# Side-chain edits at the interface between a helical minibinder and a bacterial Hsp20/alpha-crystallin protein

## The target surface and the starting design

The surface covered here is mostly β-strand, flanked by loops, on a bacterial protein of the Hsp20/alpha-crystallin family. It mixes greasy side chains with charged ones and leaves some backbone open to hydrogen bonding. The binder is a helical minibinder of 80 residues. All structures and binding outcomes below are computed, not measured, and need experimental confirmation.

Target sequence: MAVHLIRVLREMTDMAPRKVAASEPYFYNDIDSGCVGAWEPNTDIFETSREVIIRLELANVSRENISIIVKNGKLNISGVRESLHVDDQVYFHQMEIHCGEFSKIIALPETLEHNEITAVLSDGILDIRISKQSKPIEIPIVIDTSRESDR

Starting binder sequence: SQALRDFQQELLERFEPPALFHALKSVDAMIAGDPEAYNKRLSLLEKKYEKAVKNGDEKKAERISEALEAIREQNEKYLQ

In silico complex, binder last:
């Protein structure tokens, strides 16, 4: 079983306060900002006492085809799921599994937008974890996405 | 290299998804020293440019063209 760290890129200017008082305090799916024609992964958002977890179904998506970007208070998950080509002619009787470009854009609560974010891909599940600690630690850190953990 | 990481920050500031996805992956390919991966990502971005032009989306096409120019210029500097 392979576990892949996915690099989270954060725009440096996003470290400044975004706006005053009138910001949205809750998560929401920003579907209108997504790419036209991109499919949207099924997503759960849940939390523990220490962190928020954003969980996406991304079966058959390799780590090289995933990008996670924090910009303008929004978490942008995008990439591509490559289709499985067979050499023989294919006749579909049912076709529901989306391939091609995907996009998910989630607006973050202001209290979390500068917190540490880590992302792990394992068994076709992308888990994005946002620490609930309110202390921003430092400048965004790019983590190498090629590391694999032993299990 | 720090120069390529600085360039990634420039791309983040100048461009929006989804063009940004392929742009960032092209820089990853430069950092990895992988010309095949670089050419693949650039070709995909060029295809997106062509589709934007065909669809009459001039604003999107201009943004993608700007990204292509920036990436090619950076790659020329990196190879020297």
């Amino acid at each position: 079983m392979a576990v892949h760290l996915i690099r989270v890129l954060r725009e440096m200017t996003d470290m400044a306060p975004r706006k005053v008082a009138a910001s949205e305090p809750y998560f929401y799916n920003d579907i209108d900002s997504g790419c036209v024609g991109a499919w949207e992964p099924n997503t759960d958002i849940f939390e523990t006492s220490r962190e928020v977890i954003i969980r996406l179904e991304l079966a058959n998506v390799s780590r090289e085809n995933i990008s996670i970007i924090v910009k303008n208070g929004k978490l942008n998950i995008s990439g591509v799921r490559e289709s499985l080509h067979v050499d023989d002619q294919v006749y579909f009787h049912q076709m529901e599994i989306h391939c091609g470009e995907f996009s998910k854009i989630i607006a973050l609560p202001e209290t979390l937008e500068h917190n540490e974010i880590t992302a792990v891909l394992s068994d076709g599940i992308l888990d994005i974890r946002i620490s609930k600690q309110s202390k921003p630690i430092e400048i965004p850190i790019v983590i190498d996405t090629s590391r694999e953990s032993d299990r | 290299s720090q120069a390529l990481r600085d360039f990634q920050q420039e791309l983040l500031e100048r461009f929006e998804p989804p063009a940004l996805f392929h742009a960032l992956k092209s820089v990853d390919a430069m950092i990895a020293g992988d010309p095949e991966a670089y050419n693949k990502r650039l070709s995909l971005l060029e295809k997106k440019y062509e589709k934007a032009v065909k669809n009459g989306d001039e604003k999107k096409a201009e943004r993608i063209s700007e990204a292509l120019e920036a990436i090619r210029e950076q790659n020329e500097k990196y190879l020297q």

In the starting model, binder helix 2 lies at the centre: Leu20 and Leu24 meet target Ile69, and Phe21 sits against target Asn65, Ile66, Ser67 and Gly79. Charged binder residues surround this core. Asp28 pairs with target Arg7, Glu16 with Lys71, Lys40 with Glu82 and Lys48 with Glu101.

Each variant is compared with the baseline, the best design so far. A variant predicted to bind better becomes the new baseline; otherwise the baseline stands.

## Leu12Tyr + Arg41Gln

This variant is predicted to weaken binding, and the baseline stands. In the baseline, Leu12 on binder helix 1 touches target Ile69, and its backbone hydrogen-bonds to target Lys71. On helix 3, the Arg41 side chain hydrogen-bonds to target Asn65 and the backbone of Glu64. The variant's modelled placement is too uncertain to show what replaces these contacts. Gln41 is shorter and uncharged, so it may hold the loop less well, but the two edits cannot be separated.

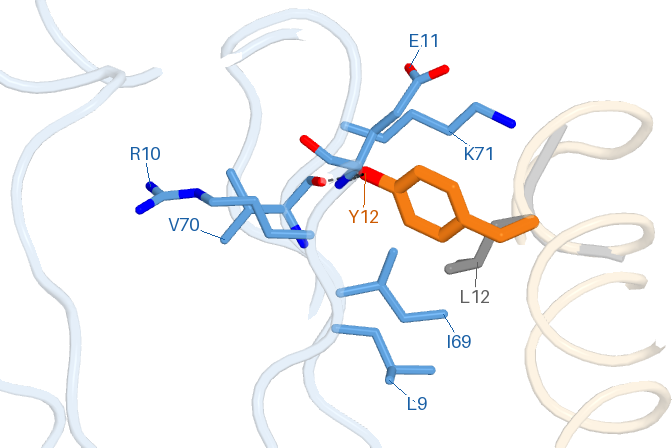
Leu12Tyr on the binder, with the old side chain in gray, the new one in orange and target residues including Leu9, Glu11, Ile69 and Lys71 in blue. These views use one predicted model apiece and draw its polar contacts as dashes; only those that persist from model to model count as bonds in the text.

## Leu12Phe + Glu13Gln

The modelled interface deteriorates with this pair, which is not carried forward. Leu12 again starts against target Ile69, while neighbouring Glu13 lies against target Glu11, a residue of the same charge. Gln13 would remove that repulsion, yet the variant still does worse. Phe12 may simply be too bulky for the space Leu12 fills, though no reliable placement is available to test this.

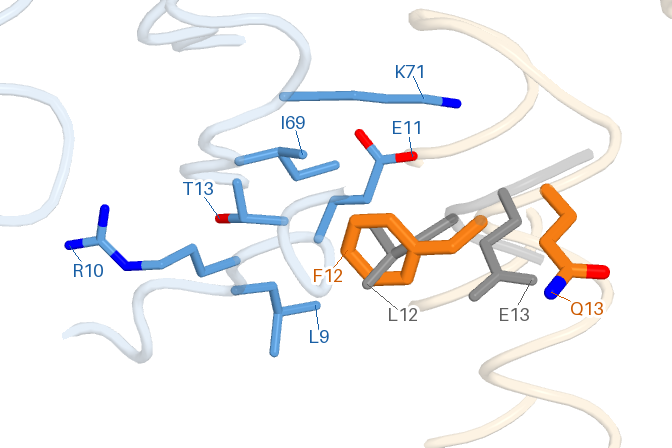
Leu12Phe and Glu13Gln on the binder, near target Leu9, Glu11, Ile69 and Lys71.

## Pro17Phe + Lys60Phe

Binding is predicted to strengthen, and both edits enter the baseline. At the start of helix 2, Pro17 touches only target Asn76. Phe17 reaches Ile69, Lys71, Lys74, Asn76 and Ile105, probably because its large aromatic ring offers far more nonpolar surface. Residue 60, on helix 4, has no steady target contact before or after, so Pro17Phe is the likelier source of the gain, though it is not tested alone. Binder His22 also gains a hydrogen bond to target Glu101.

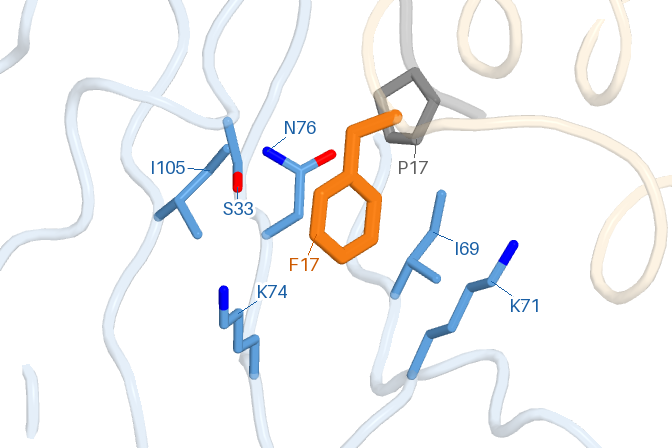
Pro17Phe on the binder, near target Ile69, Lys71, Lys74, Asn76 and Ile105.

## Lys25Trp + Lys48Asp

This pair is predicted to be very harmful, so the baseline is unchanged. The Lys25 side chain, on helix 2, hydrogen-bonds to the backbone of target Glu64 and Ile66, and Lys48, on helix 3, forms a salt bridge with target Glu101. Asp48 would put a negative charge near that glutamate, a likely source of repulsion. Trp25 also gives up the lysine's charged amine. The new arrangement is not modelled reliably, and the two effects remain entangled.

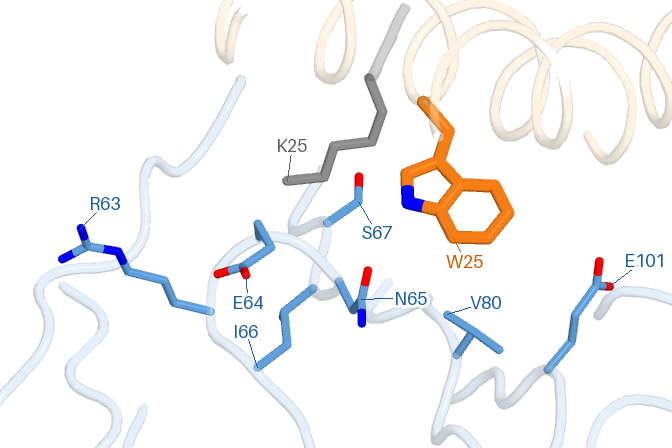
Lys25Trp on the binder, near target Glu64, Asn65, Ile66 and Ser67.

## Pro18Val + Phe21Thr

The variant is predicted to bind less well than the baseline, which is kept. Both residues are on helix 2: Pro18 touches target Cys35, and Phe21 covers target Asn65, Ile66, Ser67, Ser78 and Gly79. Threonine is much smaller than phenylalanine and probably leaves much of that patch uncovered. The part played by Val18 is unknown, since the modelled pose is unreliable.

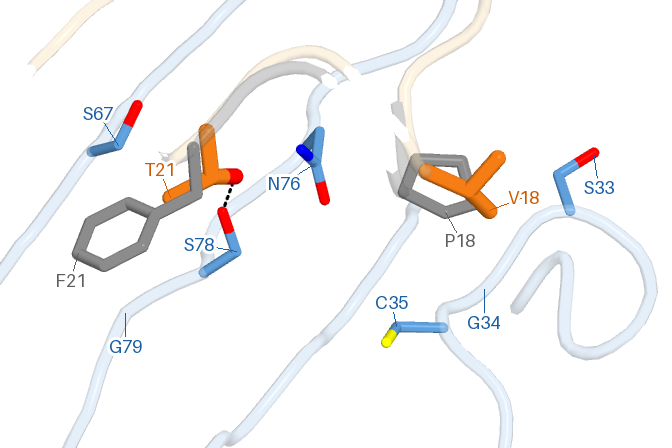
Pro18Val and Phe21Thr on the binder, near target Cys35, Ser67, Ser78 and Gly79.

## Glu13Val + Leu24Met

A large loss of binding is predicted here, and neither edit is kept. Glu13 sits beside target Glu11, and Leu24 on helix 2 touches target Ile69. Val13 relieves the like-charge clash but offers the glutamate only a nonpolar side chain, which may suit it poorly. Leu24Met is a mild change in character, and the known contacts do not explain so large a drop.

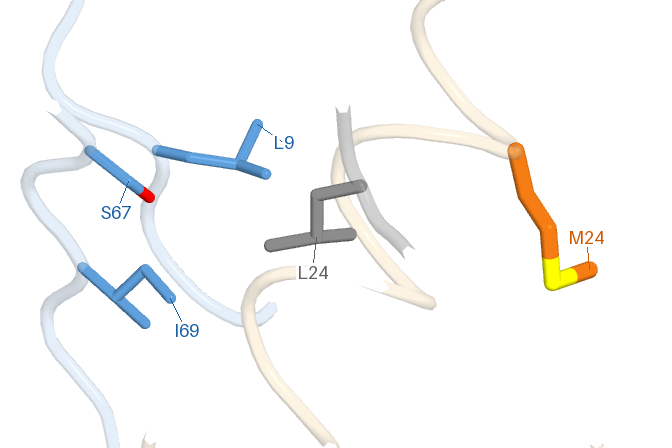
Leu24Met on the binder, laid onto the earlier design's pose, near target Leu9, Ser67 and Ile69.

## Phe17Met + Phe21His

Changing both aromatics is predicted to be harmful, and the baseline remains. This time the new contacts can be read. Met17 keeps only target Asn76, losing Ile69, Lys71, Lys74 and Ile105. His21 holds most of the Phe21 patch, loses Ser78 and gains a hydrogen bond to target Ser67. New contacts also appear from binder Gln8 to target Arg7 and from binder Leu12 to target Arg10 and Glu11. They do not make up the difference, perhaps because the slimmer Met17 covers so much less.

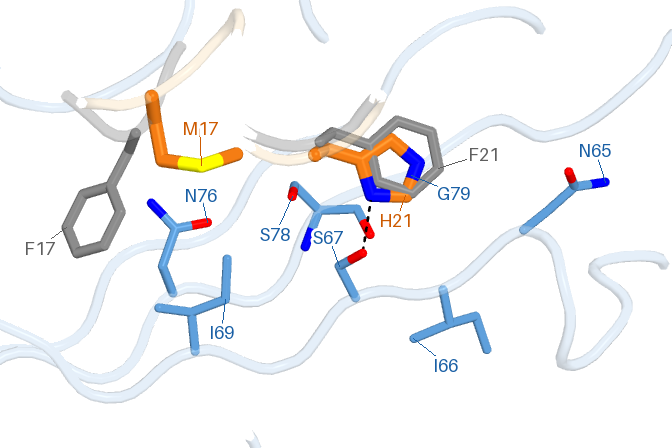
Phe17Met and Phe21His on the binder, near target Ile66, Ser67, Ile69, Asn76 and Gly79.

## Phe17Met + Pro18Leu

The modelled interface deteriorates sharply, and the baseline holds. Phe17 spans target Ile69, Lys71, Lys74, Asn76 and Ile105, while Pro18 meets target Cys35. Loss of the aromatic ring at position 17 is a plausible contributor. Leu18 is also nonpolar, so polarity does not account for its share, and the variant's own contacts cannot be trusted.

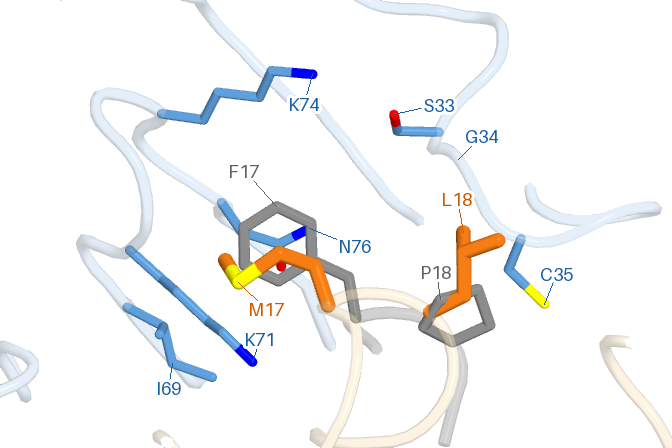
Phe17Met and Pro18Leu on the binder, near target Cys35, Ile69, Lys71, Lys74 and Asn76.

## Glu13Asp + Leu24Pro

This variant is predicted to be much weaker, leaving the baseline as it was. Asp13 keeps the negative charge that already faces target Glu11. Pro24 replaces the leucine that touches target Ile69, and proline inside a helix tends to disrupt it, which may disturb the binder itself. No dependable pose shows the result.

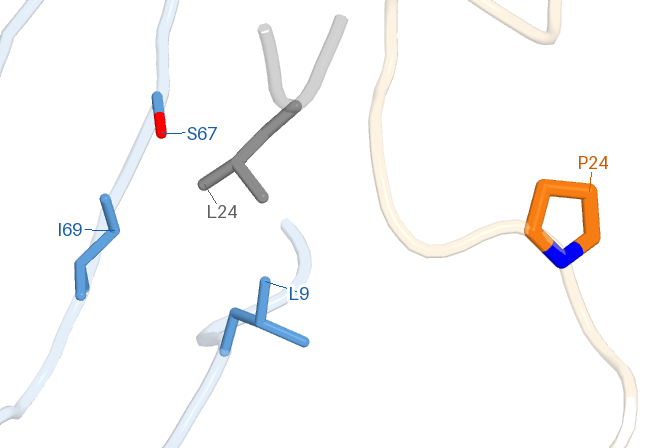
Leu24Pro on the binder, laid onto the earlier design's pose, near target Leu9, Ser67 and Ile69.

## Leu12Ile + Glu13Lys

Here binding is predicted to improve, and both edits join the baseline. Ile12 moves from target Ile69 to target Leu9 and Glu11, while its backbone hydrogen bond to Lys71 persists. Lys13 stays against target Glu11, but now with the opposite charge. That attraction in place of repulsion is a reasonable explanation, although Ile12 may contribute as well.

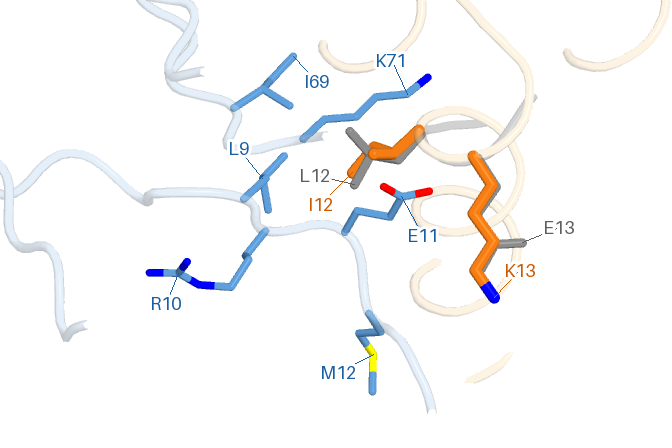
Leu12Ile and Glu13Lys on the binder, near target Leu9, Glu11, Ile69 and Lys71.

## Phe17Asp + Phe21Gln

Replacing both aromatics with polar residues is predicted to be severely damaging, and the baseline is retained. Phe17 covers target Ile69 and Ile105 as well as Lys71 and Lys74; Phe21 covers a patch that now includes Val80. Asp17 could in principle attract the lysines, but it is small and charged and would serve the isoleucines poorly. The modelled pose is too uncertain to apportion the loss.

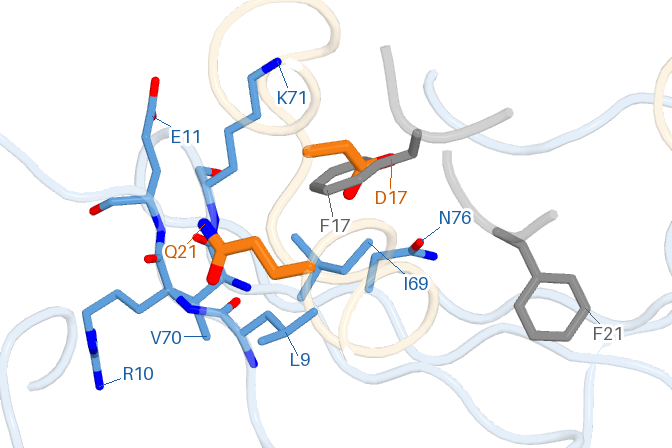
Phe17Asp and Phe21Gln on the binder, laid onto the earlier design's pose, near target Ile69, Lys71 and Asn76.

## Leu20Lys + Lys25Met

Binding is predicted to weaken greatly, so these edits are dropped. Leu20 touches target Ile69, and Lys25 hydrogen-bonds to the backbone of target Glu64 and Ile66 while resting on Ser67. The swap probably places a charge against a greasy residue and takes one away where hydrogen bonds are made. Which matters more is not resolved.

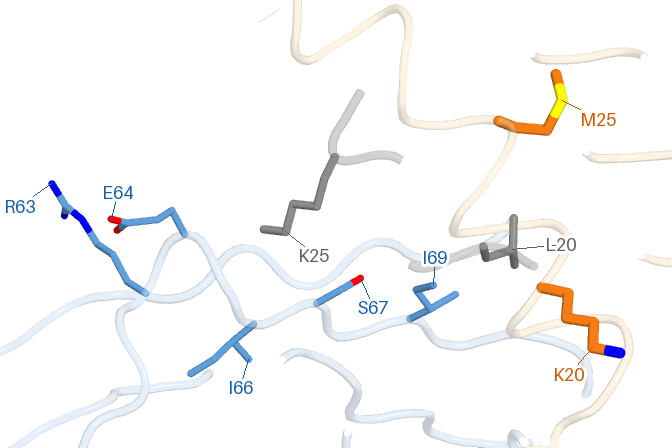
Lys25Met and Leu20Lys on the binder, laid onto the earlier design's pose, near target Glu64, Ile66, Ser67 and Ile69.

## Leu24Ile + Leu44Ser

The modelled interface improves by a wide margin, and both edits are carried forward. The contacts give little reason for it. Ile24 only grazes target Leu9, Ser67 and Ile69, where Leu24 had a firmer hold on Ile69. Residue 44, on helix 3, has no steady target contact in either design. The gain therefore cannot be assigned to one edit or explained from the interface.

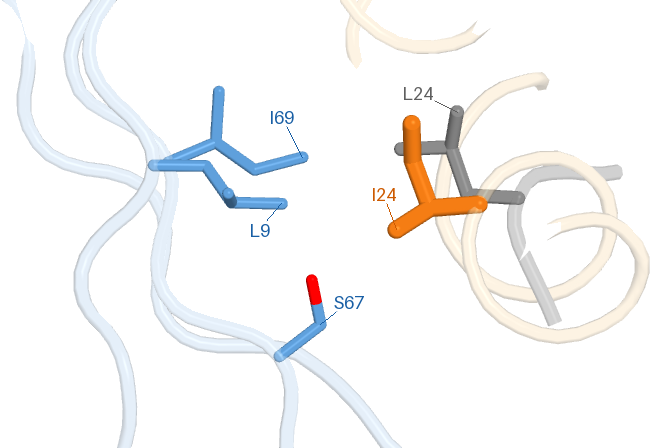
Leu24Ile on the binder, near target Leu9, Ser67 and Ile69.

## Lys13Leu + Pro18Ile

This variant is predicted to be strongly harmful, and the baseline is not replaced. Lys13 makes a backbone hydrogen bond to target Lys71; Leu13 loses it and rests on target Glu11 instead. Ile18 has no steady contact, where Pro18 touched target Cys35. Binder Arg41 also loses its hydrogen bond to the backbone of target Glu64. An uncharged side chain beside Glu11 may be part of the problem, but the losses are spread across the interface.

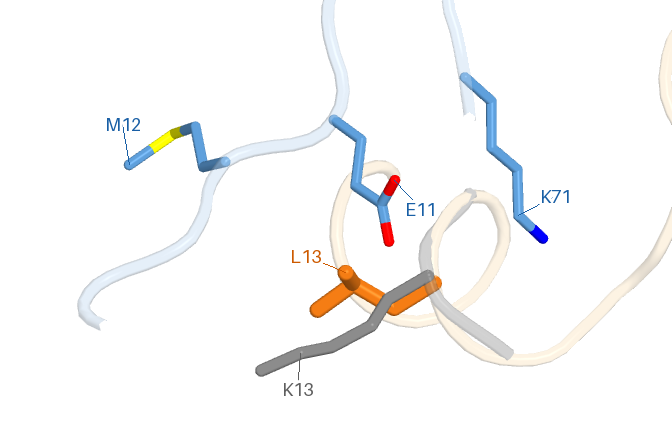
Lys13Leu on the binder, near target Glu11, Met12 and Lys71.

## Glu16Asp + Asp28Asn

Two small changes together are predicted to weaken binding greatly, and the baseline stays. Glu16, in the loop before helix 2, makes only slight contact with target Lys71, whereas Asp28 forms a salt bridge with target Arg7. Asn28 is neutral, so that salt bridge cannot form, which may account for part of the loss. Asp16 keeps its charge on a shorter side chain.

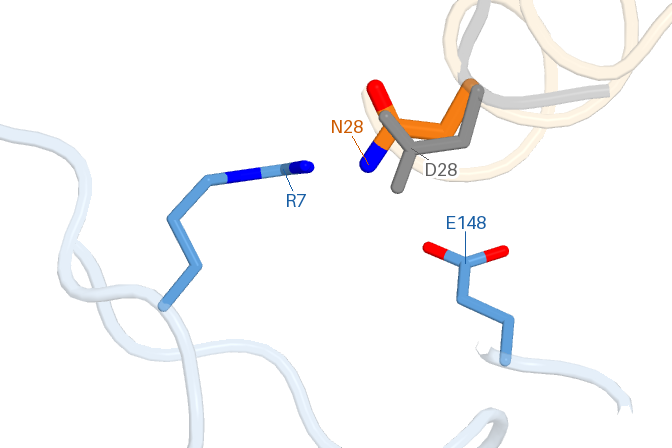
Asp28Asn on the binder, laid onto the earlier design's pose, near target Arg7 and Glu148.

## Phe15Ala + Phe21Met

The prediction is for much poorer binding, with no change to the baseline. Met21 is nonpolar like phenylalanine but lacks the flat ring that covers target Ile66, Gly79, Val80 and their neighbours, a possible cause. Loop residue Phe15 contacts target Lys71 only through its backbone, so the contacts do not show what its side chain contributes.

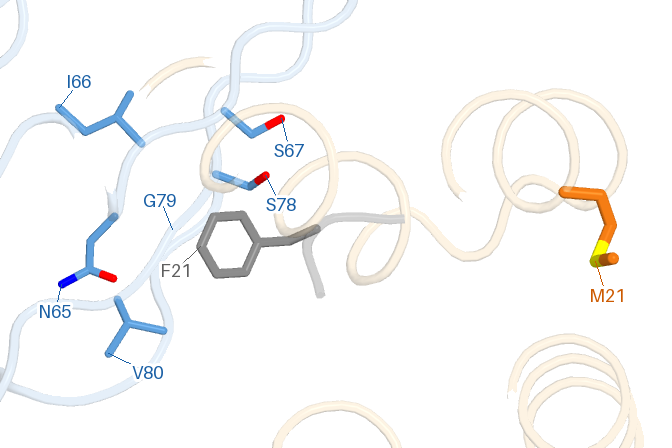
Phe21Met on the binder, laid onto the earlier design's pose, near target Asn65, Ile66, Ser67, Gly79 and Val80.

## Phe15Tyr + Arg41Lys

Even these conservative edits are predicted to be very harmful, and the baseline is kept. Tyr15 adds only a hydroxyl group to the ring. Lys41 keeps the positive charge but has fewer hydrogen-bonding groups than arginine, which may not be enough to hold both target Asn65 and the backbone of Glu64. The pose is unreliable, so this stays tentative.

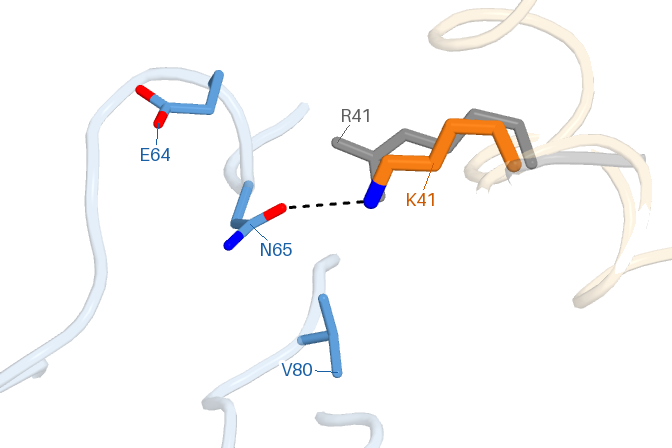
Arg41Lys on the binder, near target Glu64, Asn65 and Val80.

## His22Lys + Lys25Met

A marked loss is predicted, and the baseline stands. His22 hydrogen-bonds to target Glu101, a partner that Lys22 could also suit by charge. Met25, however, cannot replace the hydrogen bonds of Lys25 to the backbone of target Glu64 and Ile66. That is the more plausible weakness, though the edits are not separated.

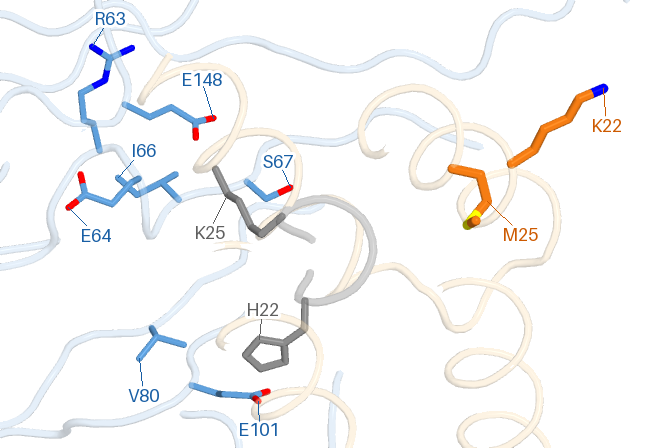
Lys25Met and His22Lys on the binder, laid onto the earlier design's pose, near target Glu64, Ile66, Ser67 and Glu101.

## Phe17Ile + Asp28His

Binding is again predicted to fall steeply, and neither edit is adopted. Ile17 is nonpolar but smaller than phenylalanine, so it probably covers less of target Ile69, Asn76 and Ile105. His28 lacks the negative charge that pairs with target Arg7. Either change could contribute, and no trustworthy pose separates them.

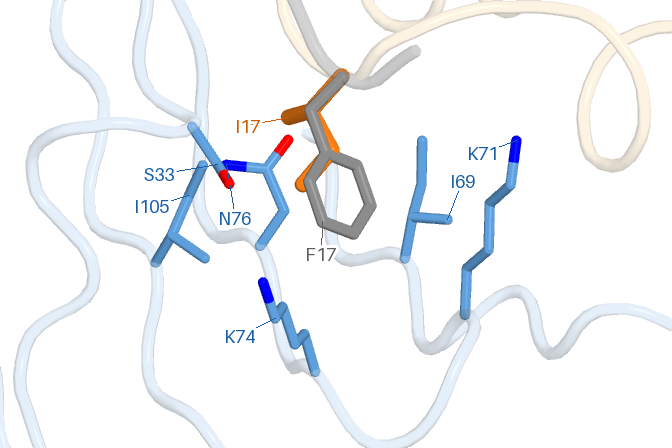
Phe17Ile on the binder, laid onto the earlier design's pose, near target Ile69, Lys71, Lys74, Asn76 and Ile105.

## The best design

The overall best is the baseline that includes Leu12Ile, Glu13Lys, Pro17Phe, Leu24Ile, Leu44Ser and Lys60Phe. It is predicted to bind far better than the starting design, and its modelled interface is confident.

Best binder sequence: SQALRDFQQELIKRFEFPALFHAIKSVDAMIAGDPEAYNKRLSSLEKKYEKAVKNGDEKFAERISEALEAIREQNEKYLQ

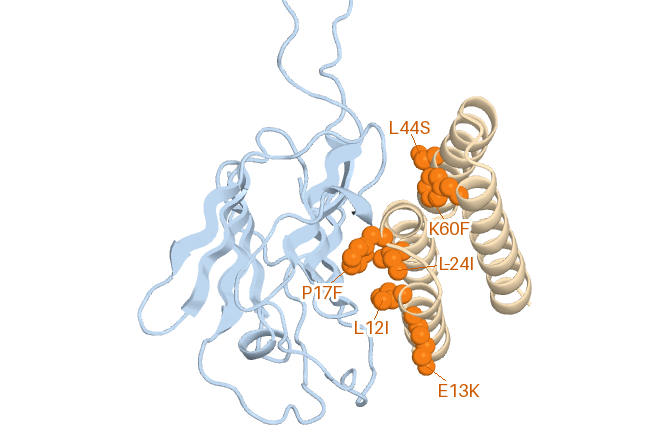
The whole complex, with the target in pale blue, the binder in pale orange and the side chains that differ from the starting design as orange spheres.

## What this target wants from a binder

The predictions favor a large aromatic at binder position 17, over target Ile69, Lys71, Lys74, Asn76 and Ile105. Methionine, isoleucine and aspartate all do worse there, always alongside another edit. They also favor keeping Phe21 over the patch from Asn65 to Ser67 and Ser78 to Val80, since threonine, histidine, glutamine and methionine each appear in losing variants. Leu20 is best left greasy against Ile69.

Around this core, charge and hydrogen bonding appear to matter. The predictions favor lysine at position 13 beside target Glu11, Asp28 opposite Arg7, Lys48 opposite Glu101, and Lys25 and Arg41 on the loop around Glu64. Neutral, shorter or like-charged replacements at these positions are best avoided.

Some preferences are clearer than their causes. Isoleucine is favored at 12 and 24, proline at 18 and phenylalanine at 15, but the contacts explain these only partly or not at all. Because every variant joins two edits, each lesson is a strong hint, and testing the edits singly would sharpen it.